Antibody substitutions against a cupin domain protein

The target is the (S)-ureidoglycine aminohydrolase cupin domain-containing protein from Elstera.

Target sequence: MSLPFLLDYRARGEESAPANPLRGSPITRVANQYVGANGHFFCGIWESTPGAWEVNYTEEEMCVLLAGKVRLIHRNGETREFKAGDAFIIPAGFVGVWETVETVRKLYAVAEA

Starting antibody Fv, numbered sequentially along each chain: VH: EVQLVESGGGLVQPGGSLRLSCAASGYTLEYDGINWVRQAPGKGLEWVGDIFPAIGLTNYNQNFKDRFTISRDKSKNTAYLQMNSLRAEDTAVYYCARLQYIANLGELHIYWGQGTLVTVSS VL: DIQMTQSPSSLSASVGDRVTITCRASESVSGDYGDRLNWFQQKPGKAPKLLIYSASNLESGVPSRFSGSGSGTDFTLTISSLQPEDFATYYCHQINDDSWAFGQGTKVEIK

Structure prediction before any mutation:
Amino acid sequence: MSLPFLLDYRARGEESAPANPLRGSPITRVANQYVGANGHFFCGIWESTPGAWEVNYTEEEMCVLLAGKVRLIHRNGETREFKAGDAFIIPAGFVGVWETVETVRKLYAVAEA
Amino acid sequence: EVQLVESGGGLVQPGGSLRLSCAASGYTLEYDGINWVRQAPGKGLEWVGDIFPAIGLTNYNQNFKDRFTISRDKSKNTAYLQMNSLRAEDTAVYYCARLQYIANLGELHIYWGQGTLVTVSS
Amino acid sequence: DIQMTQSPSSLSASVGDRVTITCRASESVSGDYGDRLNWFQQKPGKAPKLLIYSASNLESGVPSRFSGSGSGTDFTLTISSLQPEDFATYYCHQINDDSWAFGQGTKVEIK
């Protein structure tokens, strides 16, 4: 029987880094806290220090910024800028750059096909 | 402030080649698209192509893609337009332009250079 | 590629006249945050100057006699009372995922 449970907004995950950053030396952390029954839905807390790297989304992601500022830069040059308090979607098919402008803490929900 | 300065224009014979430069100052050439736009004497604006500097991705107006190449040198904060097999109809002022478009904040800026004249004539 | 068709190619007008210029896109230019359609003014020997962005937003420092309207494929630039400094060429401009497109231009001349 599956019951609702509380996500821990203060969780710190394992440290990592993007392999080929375009700018800076960003450090990321991910604390994934839920995997859906079919293995295609993920929720947790993610963090990043300032930096930029290429992203290619094949999944859908809902993001809620708890802290920081980010830019999502599309390959055509169009940019979206979000800050703490904002909620946004990164749709499948987005190809571009994630830039952490100010250290980010993000609540995420990811749905894979 | 942000400035773009084109250079490398001049007189060239048909069939020749020329490389134009777009030097940026007051901004690091990384993320925003750099566009080349030309204008023949007495004619309208014509988009030539662009480069997304972060990864070097380029797009071209189909009329030019076999003769023109856009590149950048991040260490010199400069974008380039290499033009080959030049023809009389390529005579134009060539502009570079930077698009800064933060759509969800309603912020759009287009920074233009002053243009550099290319004349293709015998 | 999106084709932009501007009309008229040129017009003659007097100071104080109302001027309208139209632009038609070959397909919809709608985006999530407005239509991806801009208007530029260009004077001889100068780089283009942005007047209107996203179909109807007036650029900072541009006089309120300029306005943009329309959506989807059909757009209009209006100058409500033409001034001497408004004699110039006007271009519509579209940004898509992998290219820019300009209308052929509309030259506004003094009568």
């Amino acid at each position: 029987m599956s019951l609702p449970f509380l996500l821990d907004y203060r969780a710190r995950g394992e440290e990592s880094a993007p392999a080929n950053p375009l700018r800076g030396s960003p450090i990321t952390r991910v604390a994934n806290q839920y995997v859906g029954a079919n293995g295609h839905f993920f929720c947790g807390i993610w963090e990043s220090t300032p930096g930029a790297w290429e992203v290619n989304y094949t999944e859908e992601e809902m993001c809620v910024l708890l802290a920081g500022k980010v830019r999502l830069i599309h390959r055509n040059g169009e940019t979206r800028e979000f800050k703490a308090g904002d909620a946004f979607i990164i749709p499948a098919g987005f190809v571009g750059v994630w830039e952490t402008v100010e250290t980010v803490r993000k609540l995420y929900a990811v749905a894979e096909a | 402030e942000v400035q773009l300065v084109e250079s490398g224009g001049g007189l060239v014979q048909p069939g020749g080649s020329l490389r134009l430069s777009c030097a940026a100052s007051g901004y690091t050439l990384e993320y925003d698209g750099i566009n080349w736009v030309r204008q023949a004497p007495g004619k309208g604006l014509e988009w030539v192509g662009d480069i997304f500097p972060a990864i070097g991705l380029t797009n071209y107006n189909q009329n030019f893609k076999d003769r023109f190449t856009i590149s950048r040198d991040k260490s010199k904060n400069t974008a380039y337009l290499q033009m080959n097999s030049l023809r009389a109809e390529d005579t134009a002022v060539y502009y570079c332009a930077r698009l800064q478009y933060i759509a969800n904040l309603g912020e759009l800026h287009i920074y233009w250079g002053q243009g550099t004249l290319v004349t293709v004539s015998s | 590629d999106i084709q932009m068709t501007q009309s008229p190619s040129s017009l003659s007008a007097s100071v104080g006249d109302r001027v309208t210029i139209t632009c038609r896109a070959s397909e919809s230019v709608s985006g999530d945050y407005g239509d991806r359609l801009n208007w530029f003014q260009q004077k001889p020997g100068k780089a283009p100057k942005l007047l209107i962005y996203s179909a109807s937003n007036l650029e900072s420092g541009v006089p309120s006699r300029f306005s943009g309207s329309g959506s989807g494929t059909d757009f209009t630039l209006t100058i409500s009372s033409l001034q001497p400094e408004d004699f110039a060429t006007y271009y519509c401009h579209q940004i898509n995922d992998d290219s820019w497109a300009f209308g052929q231009g509309t030259k506004v001349e003094i009568k």

Every structure here, and every gain, loss or lack of change, is a computational estimate rather than a measurement.

What happens when heavy-chain Leu99 goes to Phe and Ile102 to Trp? Predicted affinity increases, and this variant becomes the parent sequence, the base for further substitutions. The starting antibody cannot be placed reliably on the target, but now Phe99 rests against target Asn76, Gly77 and Glu78, and Trp102 against target Arg71 and Thr79. The broad rings may help seat the third heavy-chain loop, though neither can be credited alone.

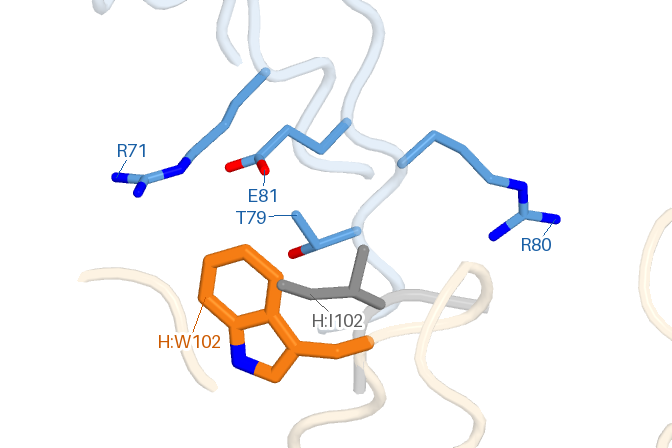
Heavy-chain Ile102 to Trp, with the old side chain gray, the new one orange, and target Arg71, Thr79, Arg80 and Glu81 blue. Each close-up shows one of several predicted models, with close polar atoms joined by dashes; the discussion ignores those that don't recur across predictions.

How do heavy-chain Phe52 to Leu and light-chain Tyr33 to Lys fare? They are expected to hurt greatly. In the parent sequence, Phe52 covers target Ile73, Arg75 and Val97, while Tyr33 lies against target Arg80. The variant has no dependable binding arrangement, perhaps because leucine covers less surface and lysine brings a positive charge toward an arginine.

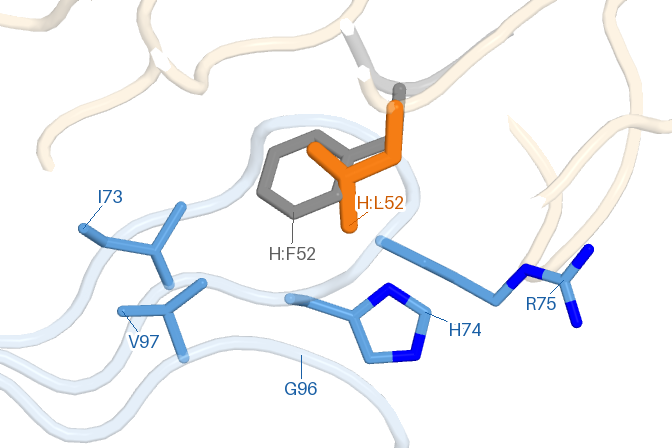
Heavy-chain Phe52 to Leu beside target Ile73, Arg75 and Val97.

What about heavy-chain Phe99 to Arg with light-chain Tyr33 to Asp? Predicted affinity decreases sharply. The rings that met target Asn76 to Glu78 and Arg80 are gone, and the antibody's placement becomes uncertain. Although the new charges look complementary to target Glu78 and Arg80, they apparently cannot replace the aromatic packing.

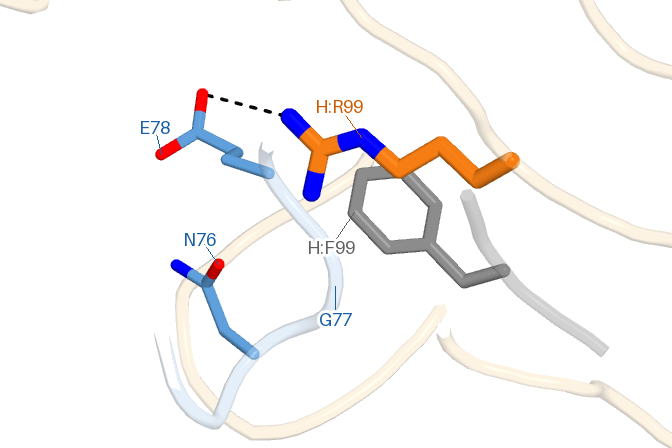
Heavy-chain Phe99 to Arg near target Asn76, Gly77 and Glu78.

What follows from heavy-chain Asp50 to Leu and Asn59 to Asp? A large decrease in affinity is predicted. Both original residues meet target Arg75, Asp50 only lightly. Moving the negative charge to position 59 and leaving a hydrocarbon behind may suit that arginine poorly, but no reliable complex emerges to show it.

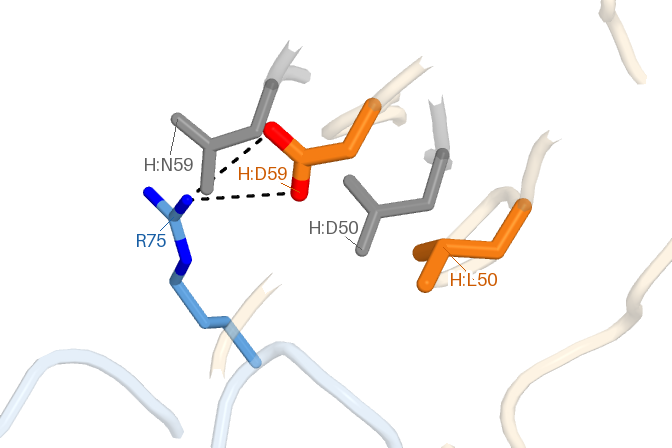
Heavy-chain Asn59 to Asp and Asp50 to Leu around target Arg75.

What do heavy-chain Phe52 to Asp and light-chain Asp32 to Trp do? This pair is expected to hurt badly, leaving the binding mode unresolved. One substitution puts a charge where a ring touched hydrophobic target Ile73 and Val97, and the other removes a salt bridge to target Arg80. Either could explain the loss.

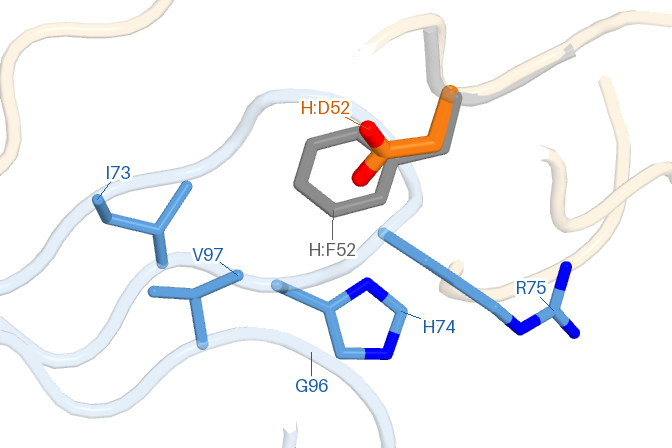
Heavy-chain Phe52 to Asp, overlaid on the parent pose, with target Ile73, Arg75 and Val97.

How does a variant with heavy-chain Asn59 to Glu and Tyr101 to Gln compare? Its predicted affinity increases, and both substitutions are kept. Glu59 lies against target Arg75 as asparagine did, and its charge may suit that neighbor, although no salt bridge appears. Gln101 loses tyrosine's contact with target Glu78 but keeps the backbone hydrogen bonds to target Gly77 and Thr79. Light-chain Asp97 also gains a backbone hydrogen bond with target Arg75, so the source of the benefit is unclear.

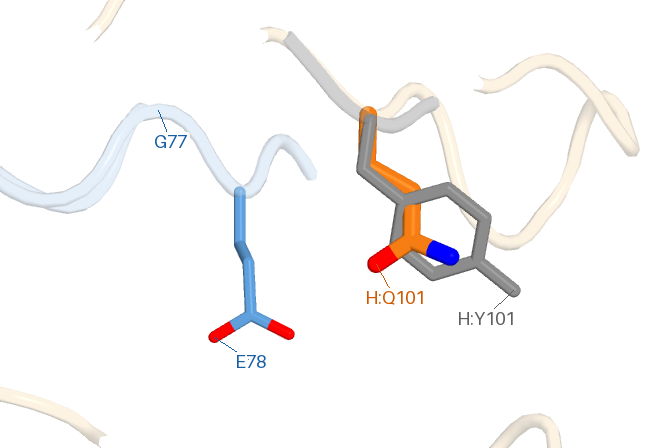
Heavy-chain Tyr101 to Gln beside target Gly77 and Glu78.

What if heavy-chain Tyr31 goes to Ser and Gly33 to Asp? Predicted affinity decreases steeply, and the complex is no longer well defined. Serine is probably too small to cover target Ile73 and Val97 as tyrosine does. Gly33 just grazes target Asn76 and Gly77, where an added side chain could cause crowding.

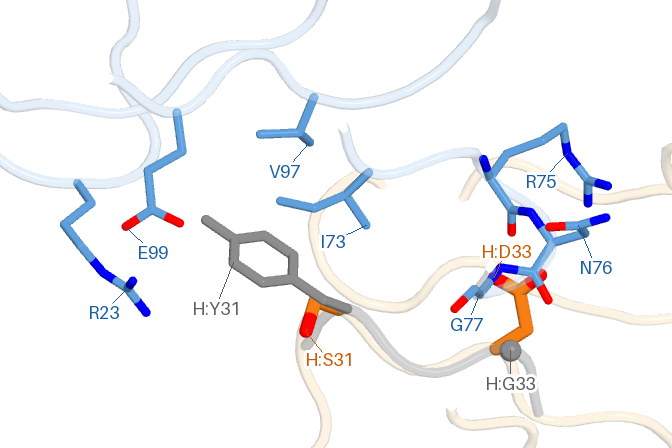
Heavy-chain Tyr31 to Ser and Gly33 to Asp, overlaid on the parent pose, with target Ile73, Asn76, Gly77 and Val97.

And heavy-chain Phe52 to Asp paired with Ala103 to Lys? The combination is expected to hurt severely. It removes the ring over target Ile73, Arg75 and Val97, and no trustworthy fit remains. Ala103 bonds to target Thr79 through its backbone, which lysine could in principle preserve, so the lost ring is the likelier cause, though it is not tested alone.

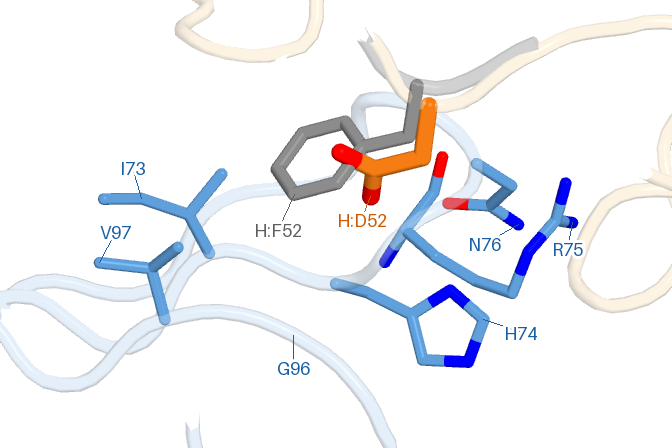
Heavy-chain Phe52 to Asp, superimposed on the parent pose, near target Ile73, Arg75, Asn76 and Val97.

What comes of heavy-chain Asp50 to Ser and Leu57 to Val? Predicted affinity falls a long way. In the current parent sequence, Asp50 forms a salt bridge with target Arg75, while Leu57 lies along that arginine and makes a backbone hydrogen bond to it. Removing the charge and shortening the leucine plausibly loosens this enclosure, and the variant finds no clear position.

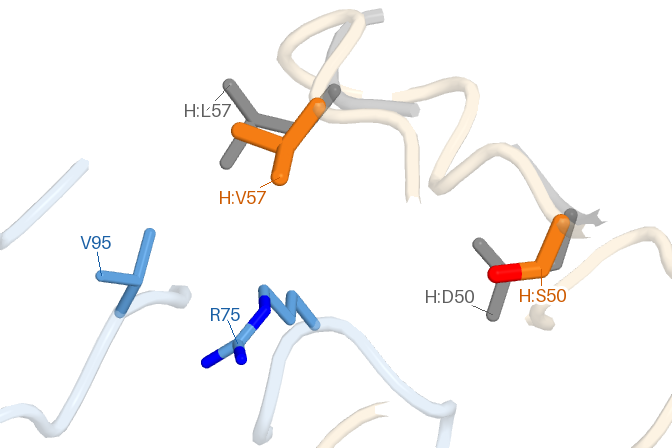
Heavy-chain Leu57 to Val and Asp50 to Ser with target Arg75 and Val95.

What is the effect of light-chain Gly31 to Asp and Asp97 to Gln? They are expected to help, and both enter the parent sequence. Where glycine had no steady contact, Asp31 forms a salt bridge with target Arg80, despite sitting near the negative target Glu78. Gln97 gives up the backbone hydrogen bond to target Arg75 and only brushes target His74 to Asn76, but it removes a negative charge near Glu78. Elsewhere, heavy-chain Gln101 now touches target Glu78, and light-chain Arg36 comes close to the like-charged target Arg80. A better overall charge balance may explain the gain.

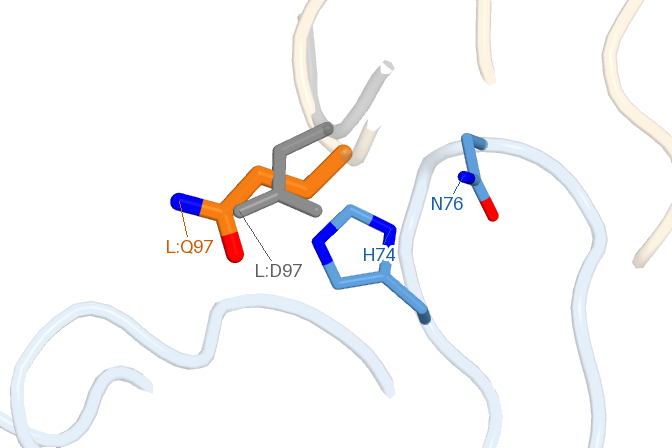
Light-chain Asp97 to Gln beside target His74 and Asn76.

How about heavy-chain Phe99 to Lys and Ala103 to Thr? Modelled affinity decreases greatly, with no settled docking. A flexible, charged lysine is probably a poor substitute for the ring against target Asn76 and Gly77. Branched threonine might also disturb the backbone hydrogen bond between position 103 and target Thr79.

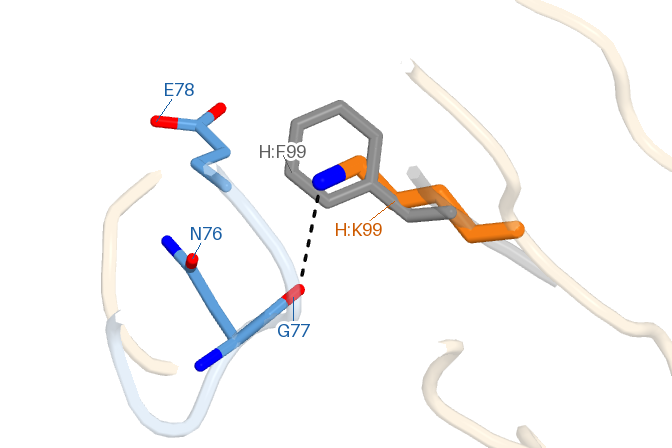
Heavy-chain Phe99 to Lys near target Asn76, Gly77 and Glu78.

Where do heavy-chain Tyr31 to Ile and light-chain Arg36 to Thr lead? They lead to much lower predicted affinity and an uncertain interface. Isoleucine is hydrophobic but may not reach target Ile73 and Val97 as tyrosine does. Losing Arg36 removes a like charge near target Arg80, but also sacrifices a salt bridge to target Glu78.

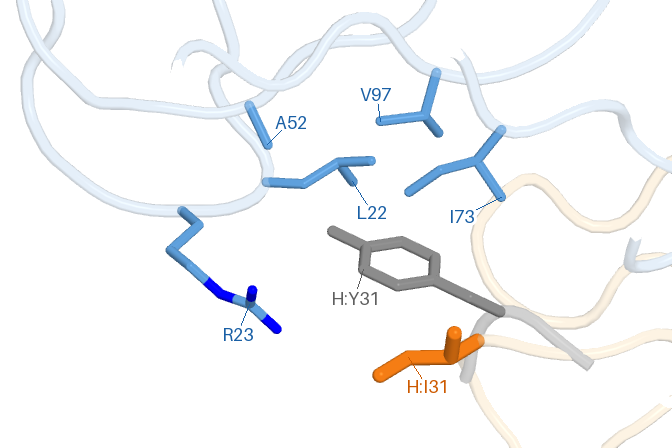
Heavy-chain Tyr31 to Ile, overlaid on the parent pose, with target Arg23, Ile73 and Val97.

What happens with heavy-chain Ile55 to Arg and Phe99 to His? Predicted affinity drops sharply, and the antibody cannot be positioned with confidence. Arginine adds length and charge where isoleucine nestled against target Leu22 and Glu54. Histidine keeps a ring at the position facing target Asn76 and Gly77, but it may be too small or polar.

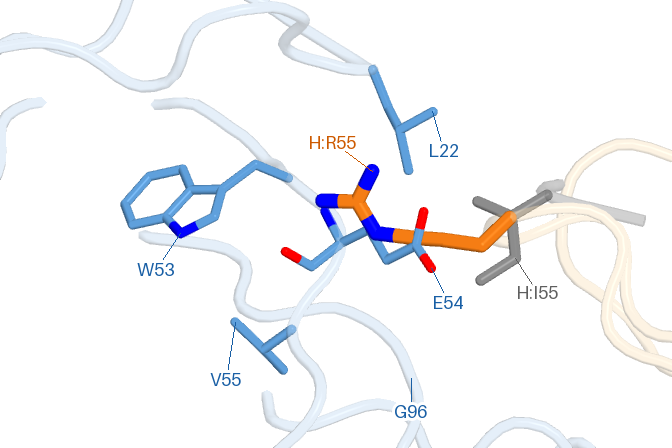
Heavy-chain Ile55 to Arg, superimposed on the parent pose, near target Leu22 and Glu54.

How do heavy-chain Asp50 to Glu and Ile55 to Val turn out? Though conservative, they are expected to hurt greatly, and the binding geometry becomes doubtful. Glutamate keeps the charge but may be too long for the salt bridge to target Arg75, while valine offers less surface to target Leu22 and Glu54. Exact size seems to matter at one or both positions.

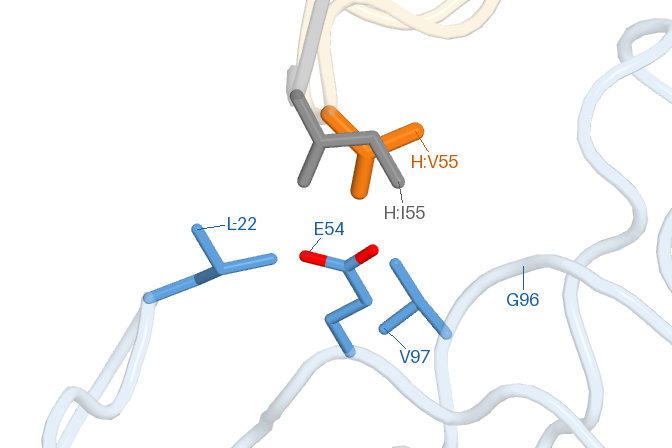
Heavy-chain Ile55 to Val, overlaid on the parent pose, with target Leu22, Glu54 and Val97.

What results from heavy-chain Gln101 to Tyr and Trp102 to Tyr? Predicted affinity increases, making this the parent sequence. The restored Tyr101 has the same contacts as glutamine, bonding to the backbone of target Gly77 and Thr79 and touching Glu78. Tyr102 stays against target Thr79 but loses tryptophan's contact with target Arg71. These contacts do not explain the gain.

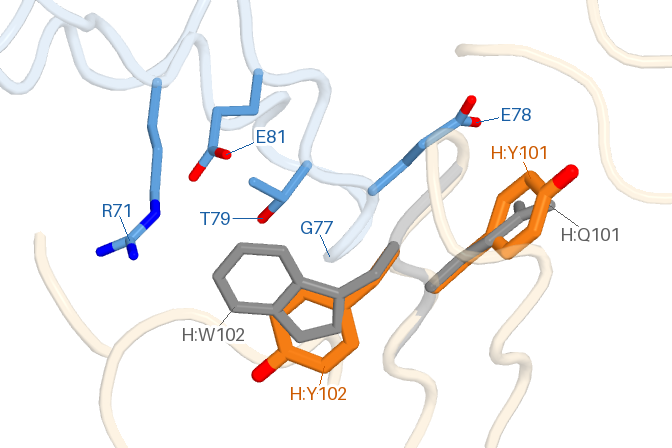
Heavy-chain Gln101 to Tyr and Trp102 to Tyr with target Arg71, Gly77, Glu78 and Thr79.

What about heavy-chain Ile55 to Trp with light-chain Asn96 to Ser? A large decrease in affinity is expected, and no convincing complex forms. Tryptophan may be too bulky for isoleucine's place beside target Leu22 and Glu54. Asn96 makes only glancing contact with target Asn76, but its replacement could also contribute.

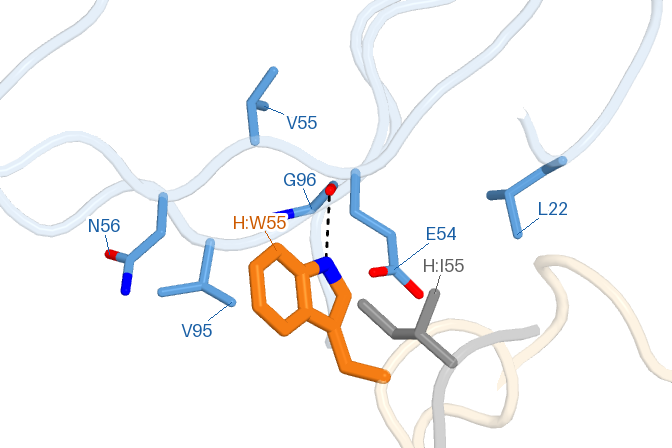
Heavy-chain Ile55 to Trp near target Leu22, Glu54 and Val95.

What if heavy-chain Tyr31 goes to Met and Phe99 to Leu? Predicted affinity decreases, so neither is kept, although the interface stays defined. Met31 retains the contacts with target Arg23, Ile73 and Val97 and adds Leu22, whereas Leu99 leaves target Gly77 and scarcely reaches Asn76. Heavy-chain Tyr101 loses its backbone hydrogen bond to target Gly77. These losses may outweigh new packing by heavy-chain Ala103 and Asn104 against target Glu78 and Arg80, respectively.

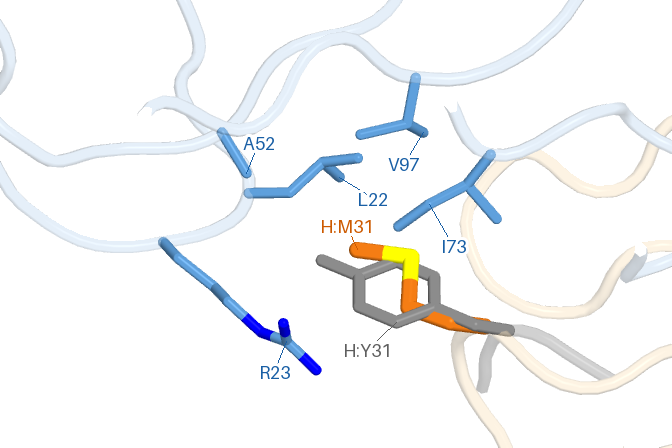
Heavy-chain Tyr31 to Met beside target Leu22, Arg23, Ile73 and Val97.

The best design overall carries heavy-chain Asn59 to Glu, Leu99 to Phe and Ile102 to Tyr, with light-chain Gly31 to Asp and Asp97 to Gln. Its interface is confidently modelled, and its predicted affinity is far above that of the start.

Final sequence: VH: EVQLVESGGGLVQPGGSLRLSCAASGYTLEYDGINWVRQAPGKGLEWVGDIFPAIGLTEYNQNFKDRFTISRDKSKNTAYLQMNSLRAEDTAVYYCARFQYYANLGELHIYWGQGTLVTVSS VL: DIQMTQSPSSLSASVGDRVTITCRASESVSDDYGDRLNWFQQKPGKAPKLLIYSASNLESGVPSRFSGSGSGTDFTLTISSLQPEDFATYYCHQINQDSWAFGQGTKVEIK

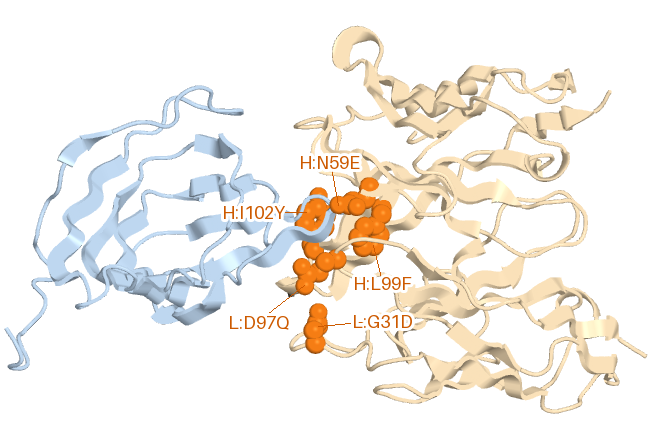
The final complex, with the target pale blue, the antibody pale orange and side chains that differ from the start as orange spheres.

What does this target want from a binder? The predictions favor a heavy-chain loop that pairs its backbone with target Gly77 and Thr79 through positions 101 and 103, supported by phenylalanine at 99 and an aromatic residue at 102. They favor heavy-chain Tyr31 and Phe52 over hydrophobic target Ile73 and Val97, and a medium-sized heavy-chain Ile55 beside target Leu22. They also favor acidic partners and close packing around the target's arginines: heavy-chain Asp50, Leu57 and Glu59 at Arg75, heavy-chain Glu30 at Arg23, and light-chain Asp31, Asp32 and Tyr33 at Arg80. Light-chain Arg36 supplies the opposite charge for target Glu78.

Because the substitutions come in pairs, each single-position preference is an inference. With that limit, the predictions argue against replacing the rings at heavy-chain 31, 52 and 99 or light-chain 33 with smaller or charged side chains, resizing heavy-chain Asp50 or Ile55, and giving up established salt bridges.